The binder covers a largely helical surface of ribonuclease P protein component 2. Two target helices present a hydrophobic patch bordered by polar and charged side chains, and the site extends onto a neighbouring strand.

Target sequence: MKPVPPTMREKKRYILARVVPHGAVPDGKTVYYLLQEILAGLFGDAGAAEINMSVVYSEAGYIIVRCRRGQERKLETALSFVTAESGAVSALRSVSVSGTIAALKRKIPVPPPPGNDCGITIGGEEFVYSFRSQEKVDLHQKGIKHQKILYFTREDIEEILCSQ

The starting design, a 64-residue minibinder with four helices: SNMALIRRMTPRVIQAYIDLFAAYLKGRLSKAEVVRRLKRARRREGMSPGDIERLVNIFLNYVQ

The two are predicted to dock like this:
């Protein structure tokens, strides 16, 4: 007689989404509250609670959100409604769904090691950029005390440089 | 804000959007087929042309 398999424990699912424009990511707390409001609007308070959403990763250019297994299509639908009132985030783009965070993190591009700081012209203004990670780019204008924070990814910078 | 749109969506339109969205992501429908079916659902449910256009744009921006 075969033993009965162990009862399946509650499993989580994770969705990787790309931020538009690249590098414009509100903090994870802001993303959480926006998504929770959308989920409650679409599915009611009980439905939102059943989805059990959490933001588990938020780096410039990408977010990863968690839900209970079986809820990923509802959560992905809610992701399509995300915009930020500040105008920093226009949309999210679907990338992948997985049972592990590690599988999704492997799909986030890894930057090459940082090189020398380089100049770049954006919107007619000169910046200095440094790659901090696979996704993160620091942008800086020399001699300006109150820098605007611009959320550009490595891909955004590389695309701009190729067109110049 | 998109919350105003969400509050105006009927449960049937919400479910249609979920189902069509999933079908697109699985490769069973094209973008054009999803858009056509959303516009058909709008007519049955009495949603304004502006609201359905906004929903279509939300879909297209996400799946771009």
């Amino acid at each position: 007689m075969k033993p009965v398999p162990p009862t399946m424990r509650e499993k989580k699912r994770y969705i990787l989404a790309r931020v538009v424009p690249h590098g414009a990511v509100p903090d994870g707390k802001t993303v959480y509250y926006l998504l929770q409001e959308i989920l409650a609007g679409l599915f009611g308070d009980a439905g939102a609670a059943e989805i059990n959403m959490s933001v588990v990763y938020s780096e410039a250019g990408y977010i990863i959100v968690r839900c209970r297994r079986g809820q990923e299509r509802k959560l992905e639908t809610a992701l399509s409604f995300v915009t930020a009132e500040s105008g920093a985030v226009s949309a999210l783009r679907s990338v992948s769904v997985s049972g592990t965070i590690a599988a999704l993190k492997r799909k986030i591009p890894v930057p090459p090691p940082p090189g020398n700081d380089c100049g770049i012209t954006i919107g007619g203004e000169e910046f200095v950029y440094s790659f901090r990670s696979q996704e993160k780019v620091d942008l800086h204008q020399k001699g300006i005390k109150h820098q605007k924070i611009l959320y550009f990814t490595r891909e955004d910078i590389e695309e701009i440089l190729c067109s110049q | 804000s998109n919350m105003a749109l969400i509050r105006r969506m009927t449960p049937r339109v919400i479910q249609a959007y979920i189902d069509l969205f999933a079908a697109y992501l699985k490769g069973r429908l094209s973008k054009a087929e999803v858009v056509r079916r959303l516009k058909r659902a709008r007519r049955r449910e009495g949603m304004s042309p502006g609201d359905i256009e906004r929903l279509v744009n939300i879909f297209l921006n996400y799946v771009q």

All structures and outcomes are computed rather than measured, with each change in binding reflecting how a structure prediction model rates the variant's interface. Each trial alters the baseline, the best design so far, and its swaps are kept only where stated. Residues belong to the binder unless assigned to the target.

The first trial swaps Ile18 to Thr and Gln64 to Ser. Ile18, in helix 2, rests against target Phe43 and Thr77, while the terminal Gln64 hydrogen-bonds to target Arg93. The variant outperforms the start in silico and becomes the baseline. Thr18 hydrogen-bonds to target Thr77 and meets target Arg73, and Ser64 keeps the terminal bond. A hydroxyl may suit this polar border, although neither swap is tested alone.

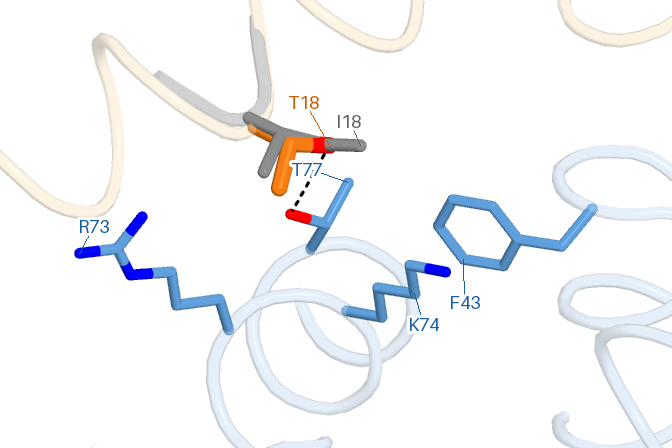
Ile18 (gray) to Thr (orange), with target Phe43, Arg73, Lys74 and Thr77 (blue). In every panel, a dashed line is a polar contact in that particular model; the discussion ignores those that don't recur across predictions.

Next, Lys26 to Glu alters a helix 2 residue with no lasting target contact. Predicted affinity is essentially unchanged. Glu26 forms a salt bridge with target Arg73, whose benefit may be offset by the cost of removing water from both charges.

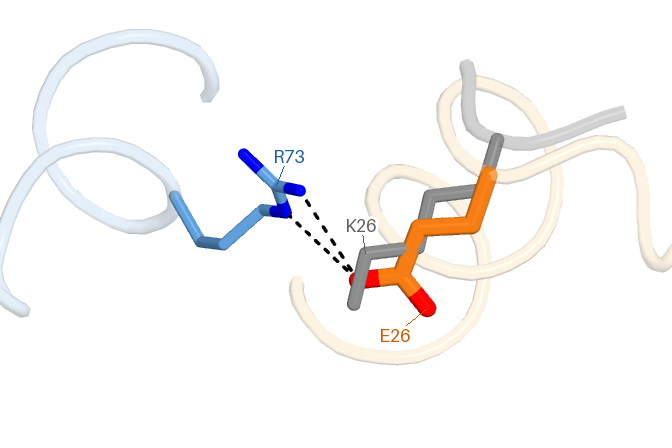
Lys26 to Glu, with target Arg73.

The third trial combines Ile14 to Tyr with Ser64 to Leu. Ile14, in helix 2, nestles against target Leu42 and Phe43, and Ser64 bonds to target Arg93. The pair is predicted to impair binding severely. The binder can no longer be placed reliably, perhaps because tyrosine is too bulky for the space isoleucine fills, though Leu64 could contribute.

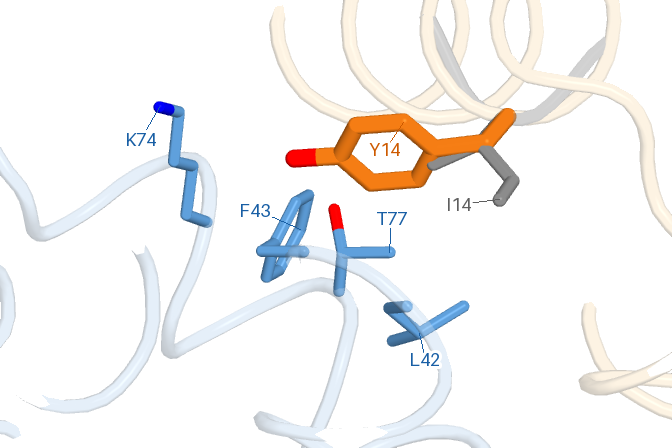
Ile14 to Tyr, overlaid on the baseline pose, with target Leu42, Phe43, Lys74 and Thr77.

Ser64 to Leu then accompanies Tyr17 to Asn. From helix 2, Tyr17 lies across target Thr77 and Phe81 and hydrogen-bonds to target Ser80. Predicted affinity decreases sharply. Asn17 only grazes target Phe81, Phe21 loses target Glu76, and Leu64 reaches target Lys136 and Tyr151. Loss of the aromatic ring is a plausible cause, but the two effects cannot be separated.

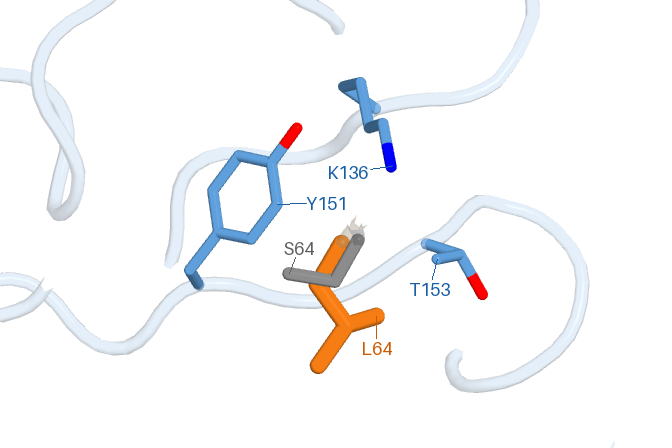
Ser64 to Leu, with the baseline binder overlaid on the variant's pose, beside target Lys136, Tyr151 and Thr153.

Asp19 to Gln replaces a helix 2 residue that just brushes target Arg73. This variant is predicted to bind worse. Gln19 finds no stable partner, suggesting that the acid supplies a useful attraction to the arginine even without close contact.

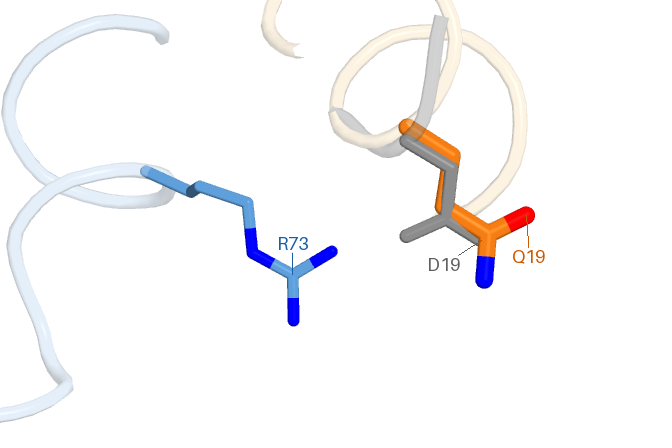
Asp19 to Gln, with target Arg73.

The sixth trial swaps Ala22 to Tyr and Tyr62 to Asn. Ala22 touches target Arg73. Tyr62, in helix 4, hydrogen-bonds to target Glu76 and spreads over target Leu79, Ser80 and the strand from Leu92 to Ser94. The variant underperforms in silico. Tyr22 still meets the arginine, but Asn62 retains only target Ser80, and Asn2, Ile58 and Ser64 lose contacts. Either added bulk at 22 or altered packing at 62 could be responsible.

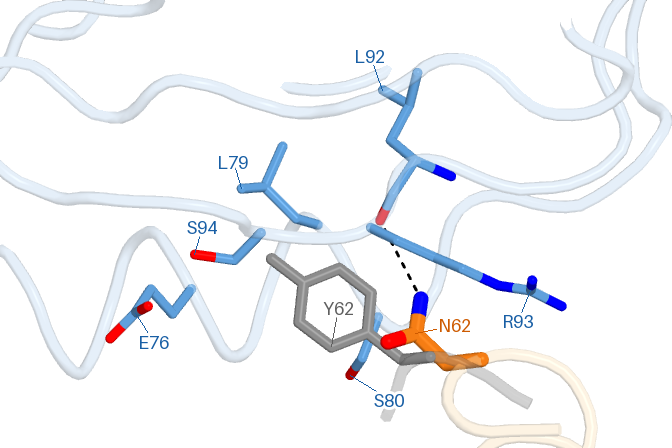
Tyr62 to Asn, with target Glu76, Leu79, Ser80 and Leu92 to Ser94.

Thr10 to Ser, at a loop position without a steady target partner, is paired with Ser64 to Gln, at the terminal bond to target Arg93. Predicted affinity holds level. Ser10 remains unengaged and Gln64 leans on the arginine, so the terminus appears to accept either polar residue.

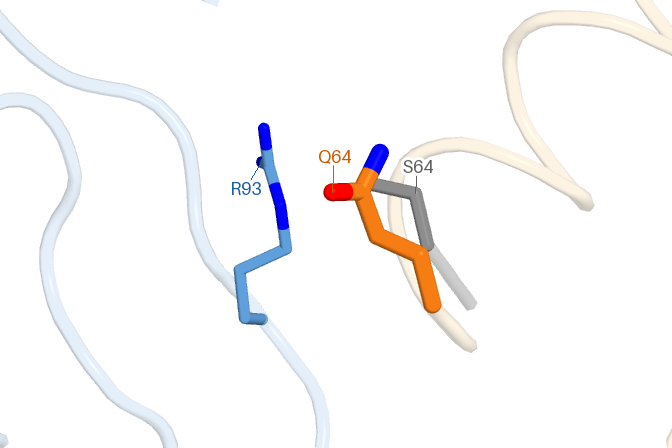
Ser64 to Gln, with target Arg93.

The eighth trial joins Lys39 to Arg, in helix 3 and off the interface, with Tyr62 to Glu, at the broad contact spanning target helix and strand. The variant is predicted to bind far worse. Arg39 stays off the target. Glu62 touches target Ser80 and Arg93 and bonds to the backbone of target Ser94, but both it and Leu25 lack the former contact with target Glu76. Repulsion between the glutamates is a possible reason.

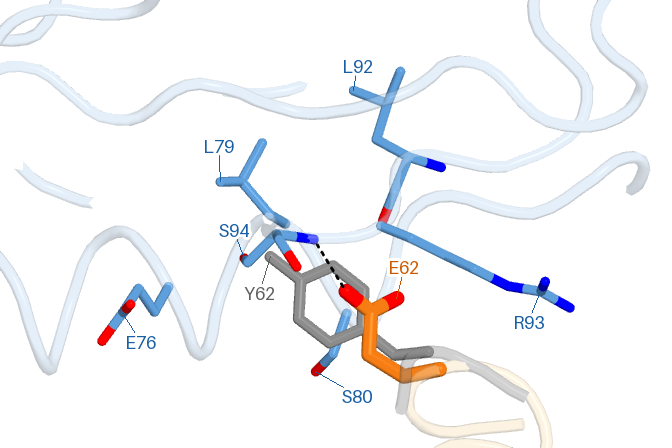
Tyr62 to Glu in the double swap, with target Glu76, Ser80, Arg93 and Ser94.

Tyr62 to Glu is then made alone, replacing the same ring. Predicted affinity decreases, though less steeply. Glu62 makes the same contacts, and Arg54 gains a salt bridge to target Glu85. The glutamate is thus unfavorable by itself, while the contacts do not explain the extra penalty with Arg39.

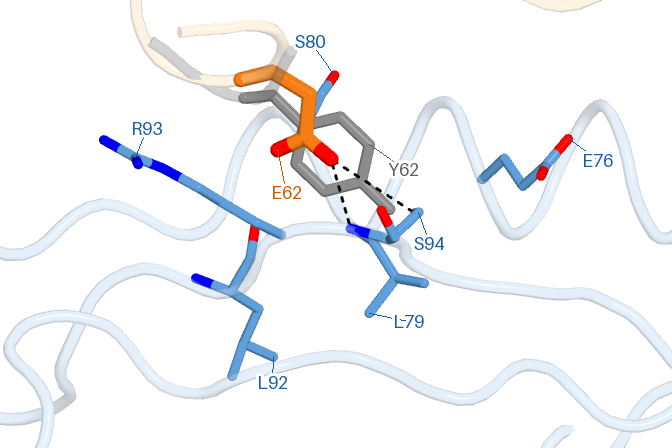
Tyr62 to Glu alone, with target Glu76, Ser80, Arg93 and Ser94.

Tyr62 to Ser again replaces the ring lying between target Glu76 and the strand. The swap is predicted to improve binding and enters the baseline. Ser62 touches only target Ser80, so contacts alone do not account for the gain. A small, neutral side chain may let the helix settle without bringing an acid near target Glu76.

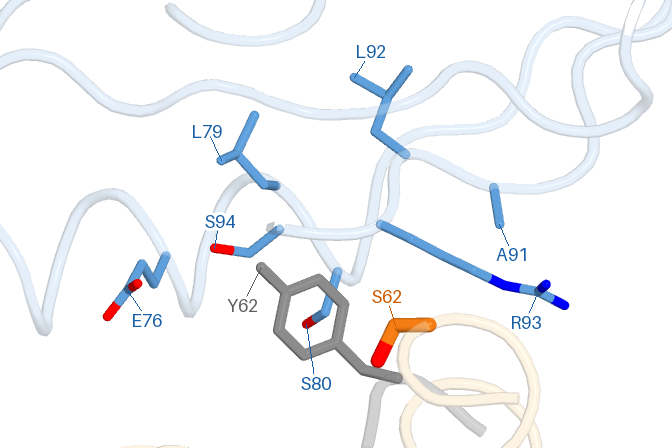
Tyr62 to Ser, with target Glu76, Leu79, Ser80 and Ala91 to Ser94.

In the eleventh trial, Ile14 to Met changes the residue seated on target Leu42 and Phe43. The variant underperforms by a wide margin in silico. No dependable binding arrangement emerges. Because methionine is also hydrophobic, the compact, branched shape of isoleucine probably matters.

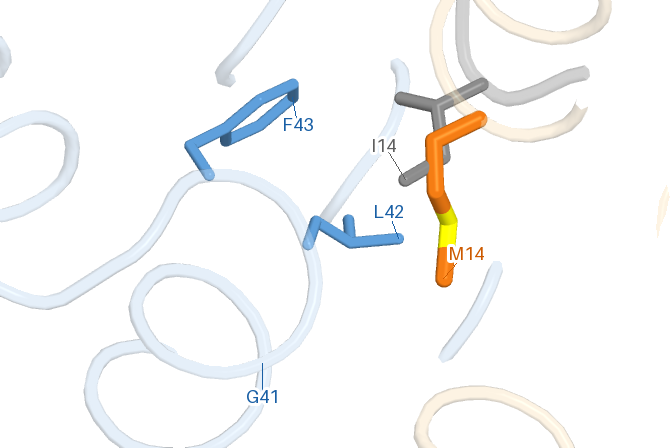
Ile14 to Met, with target Gly41, Leu42 and Phe43.

Leu5 to Glu alters a helix 1 residue at the fringe of target Phe81. Predicted binding is about the same. Glu5 has no persistent contact and can presumably keep its charge in water. Elsewhere, Leu25 and Asn61 gain contacts with the target strand while Ile58 leaves target Ser80.

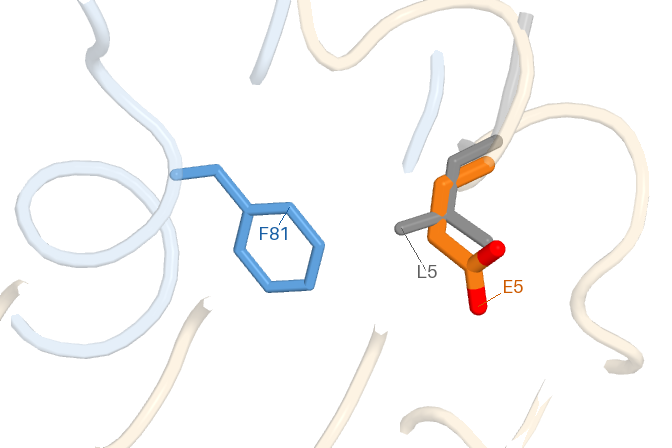
Leu5 to Glu, with target Phe81.

Ile14 to Phe revisits the contact with target Leu42 and Phe43. Predicted affinity decreases greatly. The binder's placement is again uncertain, and with tyrosine, methionine and phenylalanine faring alike, this site seems to have little room for a longer side chain.

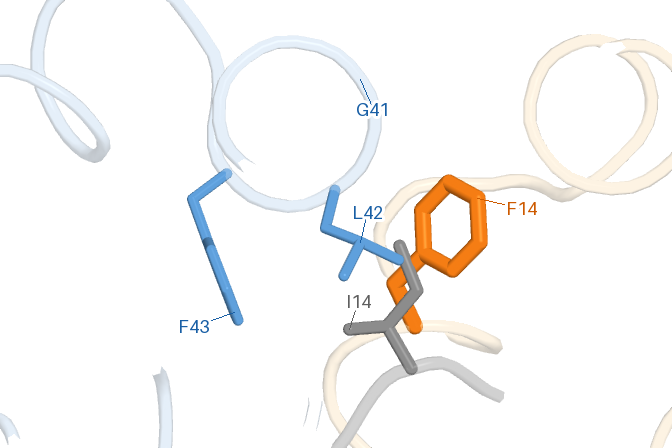
Ile14 to Phe, with target Gly41, Leu42 and Phe43.

The fourteenth trial swaps Ala22 to Tyr and Ser62 to Asp, where the old residues touch target Arg73 and Ser80, respectively. Together they are predicted to impair binding strongly. Both contacts persist, and the Asp62 backbone bonds to target Arg93. An acid near target Glu76 may again be costly, but Tyr22, never tested alone, may share the blame.

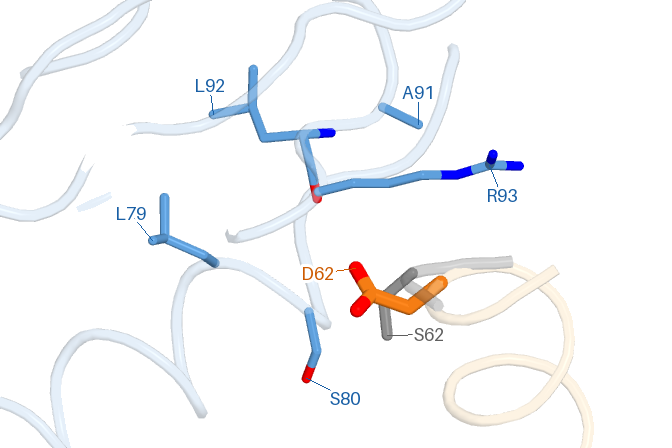
Ser62 to Asp, with target Leu79, Ser80 and Ala91 to Arg93.

Helix 1 next receives Asn2 to Arg and Ile6 to Leu. Asn2 bonds to the backbone of target Phe81, and Ile6 sits among target Ile38, Gly41, Leu42 and Phe81. The variant roughly matches the baseline in silico. Arg2 keeps that bond and adds others to target Glu85 and Ser86. It also reaches target Ile38, which Leu6 and Met3 no longer touch, so gains and losses may cancel.

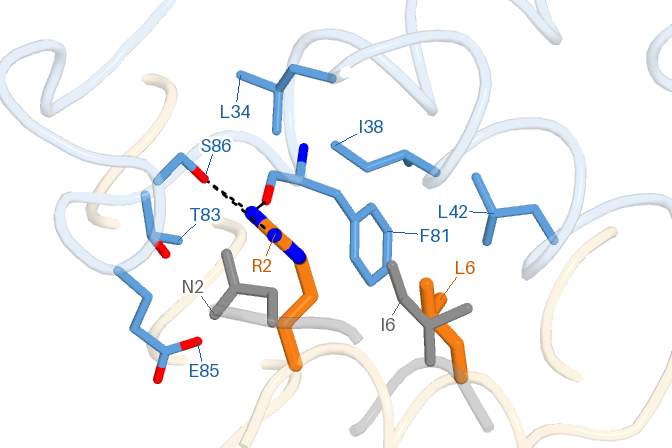
Asn2 to Arg and Ile6 to Leu, with target Ile38, Leu42, Phe81, Glu85 and Ser86.

Asp19 to Leu and Phe21 to Ile follow in helix 2. In this baseline, Asp19 forms a salt bridge with target Arg73, and Phe21 covers target Glu76, Thr77 and Ser80. The design is predicted to bind worse. Both new side chains make only glancing contact, so the lost charge pair, thinner packing or both may explain the decline.

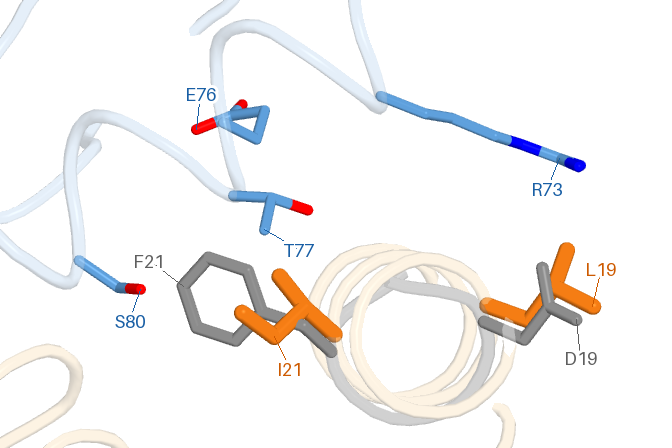
Asp19 to Leu and Phe21 to Ile, with target Arg73, Glu76, Thr77 and Ser80.

The seventeenth trial swaps Asn61 to Gly and Val63 to Glu in helix 4. Asn61 bonds through its backbone to target Arg93, which Val63 scarcely reaches. Predicted affinity decreases. Both contacts survive and offer no explanation, although glycine may loosen the end of the helix.

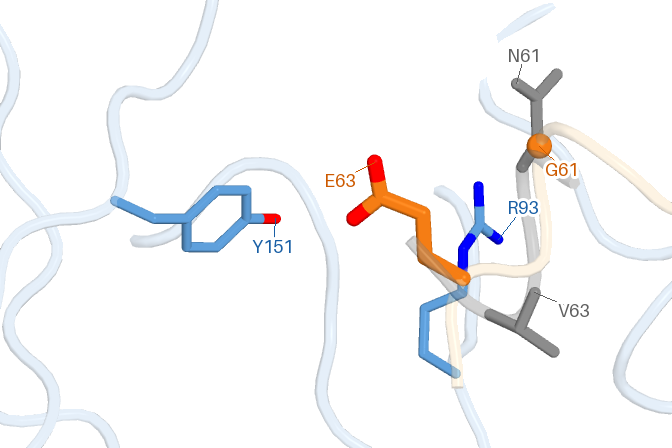
Asn61 to Gly and Val63 to Glu, with target Arg93 and Tyr151.

Phe21 to Leu is then combined with Lys26 to Glu. Phe21 lies over target Glu76, Thr77 and Ser80, while Lys26 now holds its positive charge near target Arg73. The variant outperforms the baseline in silico and replaces it. Leu21 keeps only target Glu76, Glu26 forms a salt bridge with target Arg73, and Asn61 bonds to the backbone of target Ser90. Exchanging repulsion for attraction may help, although Arg28 now approaches the same arginine. Since Glu26 alone is neutral on an earlier baseline and Leu21 is not tested alone, the credit belongs to the pair.

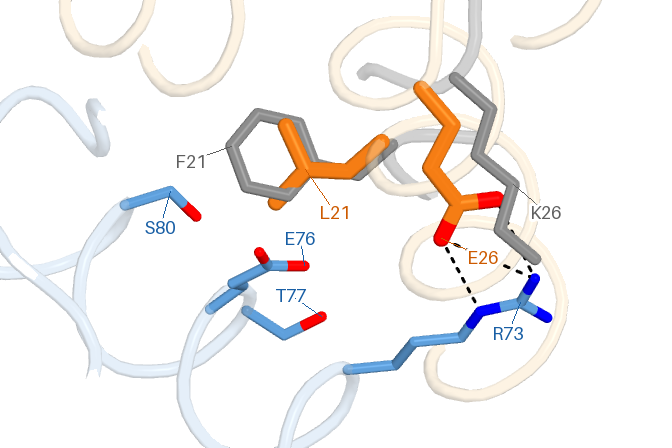
Phe21 to Leu and Lys26 to Glu, with target Arg73, Glu76, Thr77 and Ser80.

Ile58 to Gly changes a helix 4 residue resting on target Phe81. Predicted affinity hardly moves. Gly58 only skims target Ser80, and Asn2 stops leaning on target Phe81. Other residues around that ring may cover it well enough.

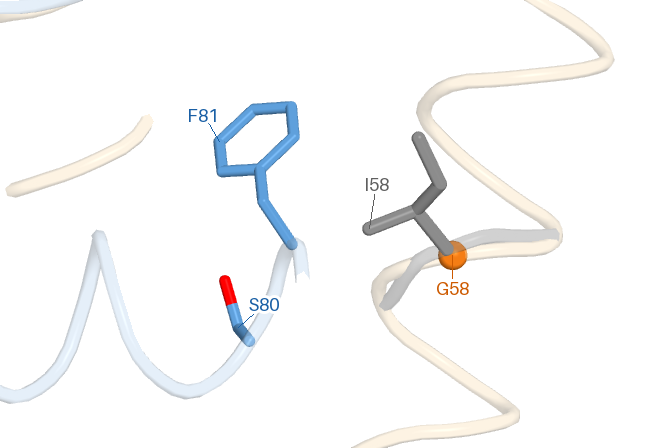
Ile58 to Gly, with target Ser80 and Phe81.

The best design overall comes from the eighteenth trial and is predicted to bind far better than the start, with a confidently modelled interface. It carries Ile18 to Thr, Phe21 to Leu, Lys26 to Glu, Tyr62 to Ser and Gln64 to Ser.

Final sequence: SNMALIRRMTPRVIQAYTDLLAAYLEGRLSKAEVVRRLKRARRREGMSPGDIERLVNIFLNSVS

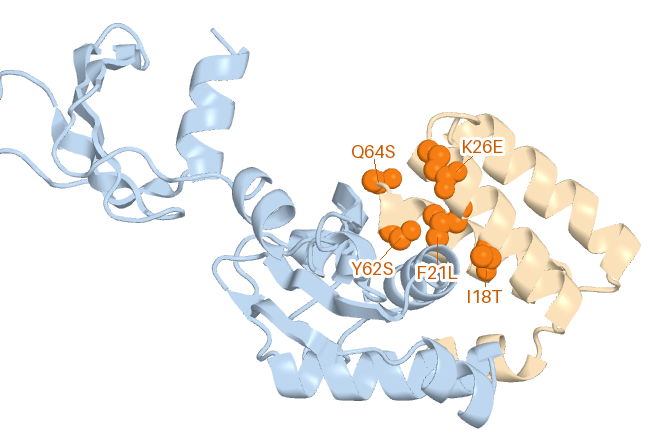
The final complex, with the target in pale blue, the binder in pale orange and side chains that differ from the start as orange spheres.

For this target, the predictions favor a closely fitted hydrophobic center with a polar rim. Met3, Ile6, Met9, Ile14, Tyr17 and Leu55 cover the patch formed by target Ile38, Leu42, Phe43 and Phe81. Position 14 appears especially strict, preferring isoleucine to longer or aromatic side chains, and Tyr17 is probably worth keeping for its ring and hydroxyl. Near target Arg73, Glu76 and Thr77, the favored combination is Thr18, Leu21 and a small Ala22, with acids at 19 and 26. Position 62 does best with a small, neutral serine, and acids there are best avoided, as is the pairing of Gly61 with Glu63. Positions 5, 10 and 58 tolerate the swaps tried, and 64 accepts serine or glutamine. Across the site, predicted binding appears to depend more on suitable shape and charge than on how much of the target a side chain touches.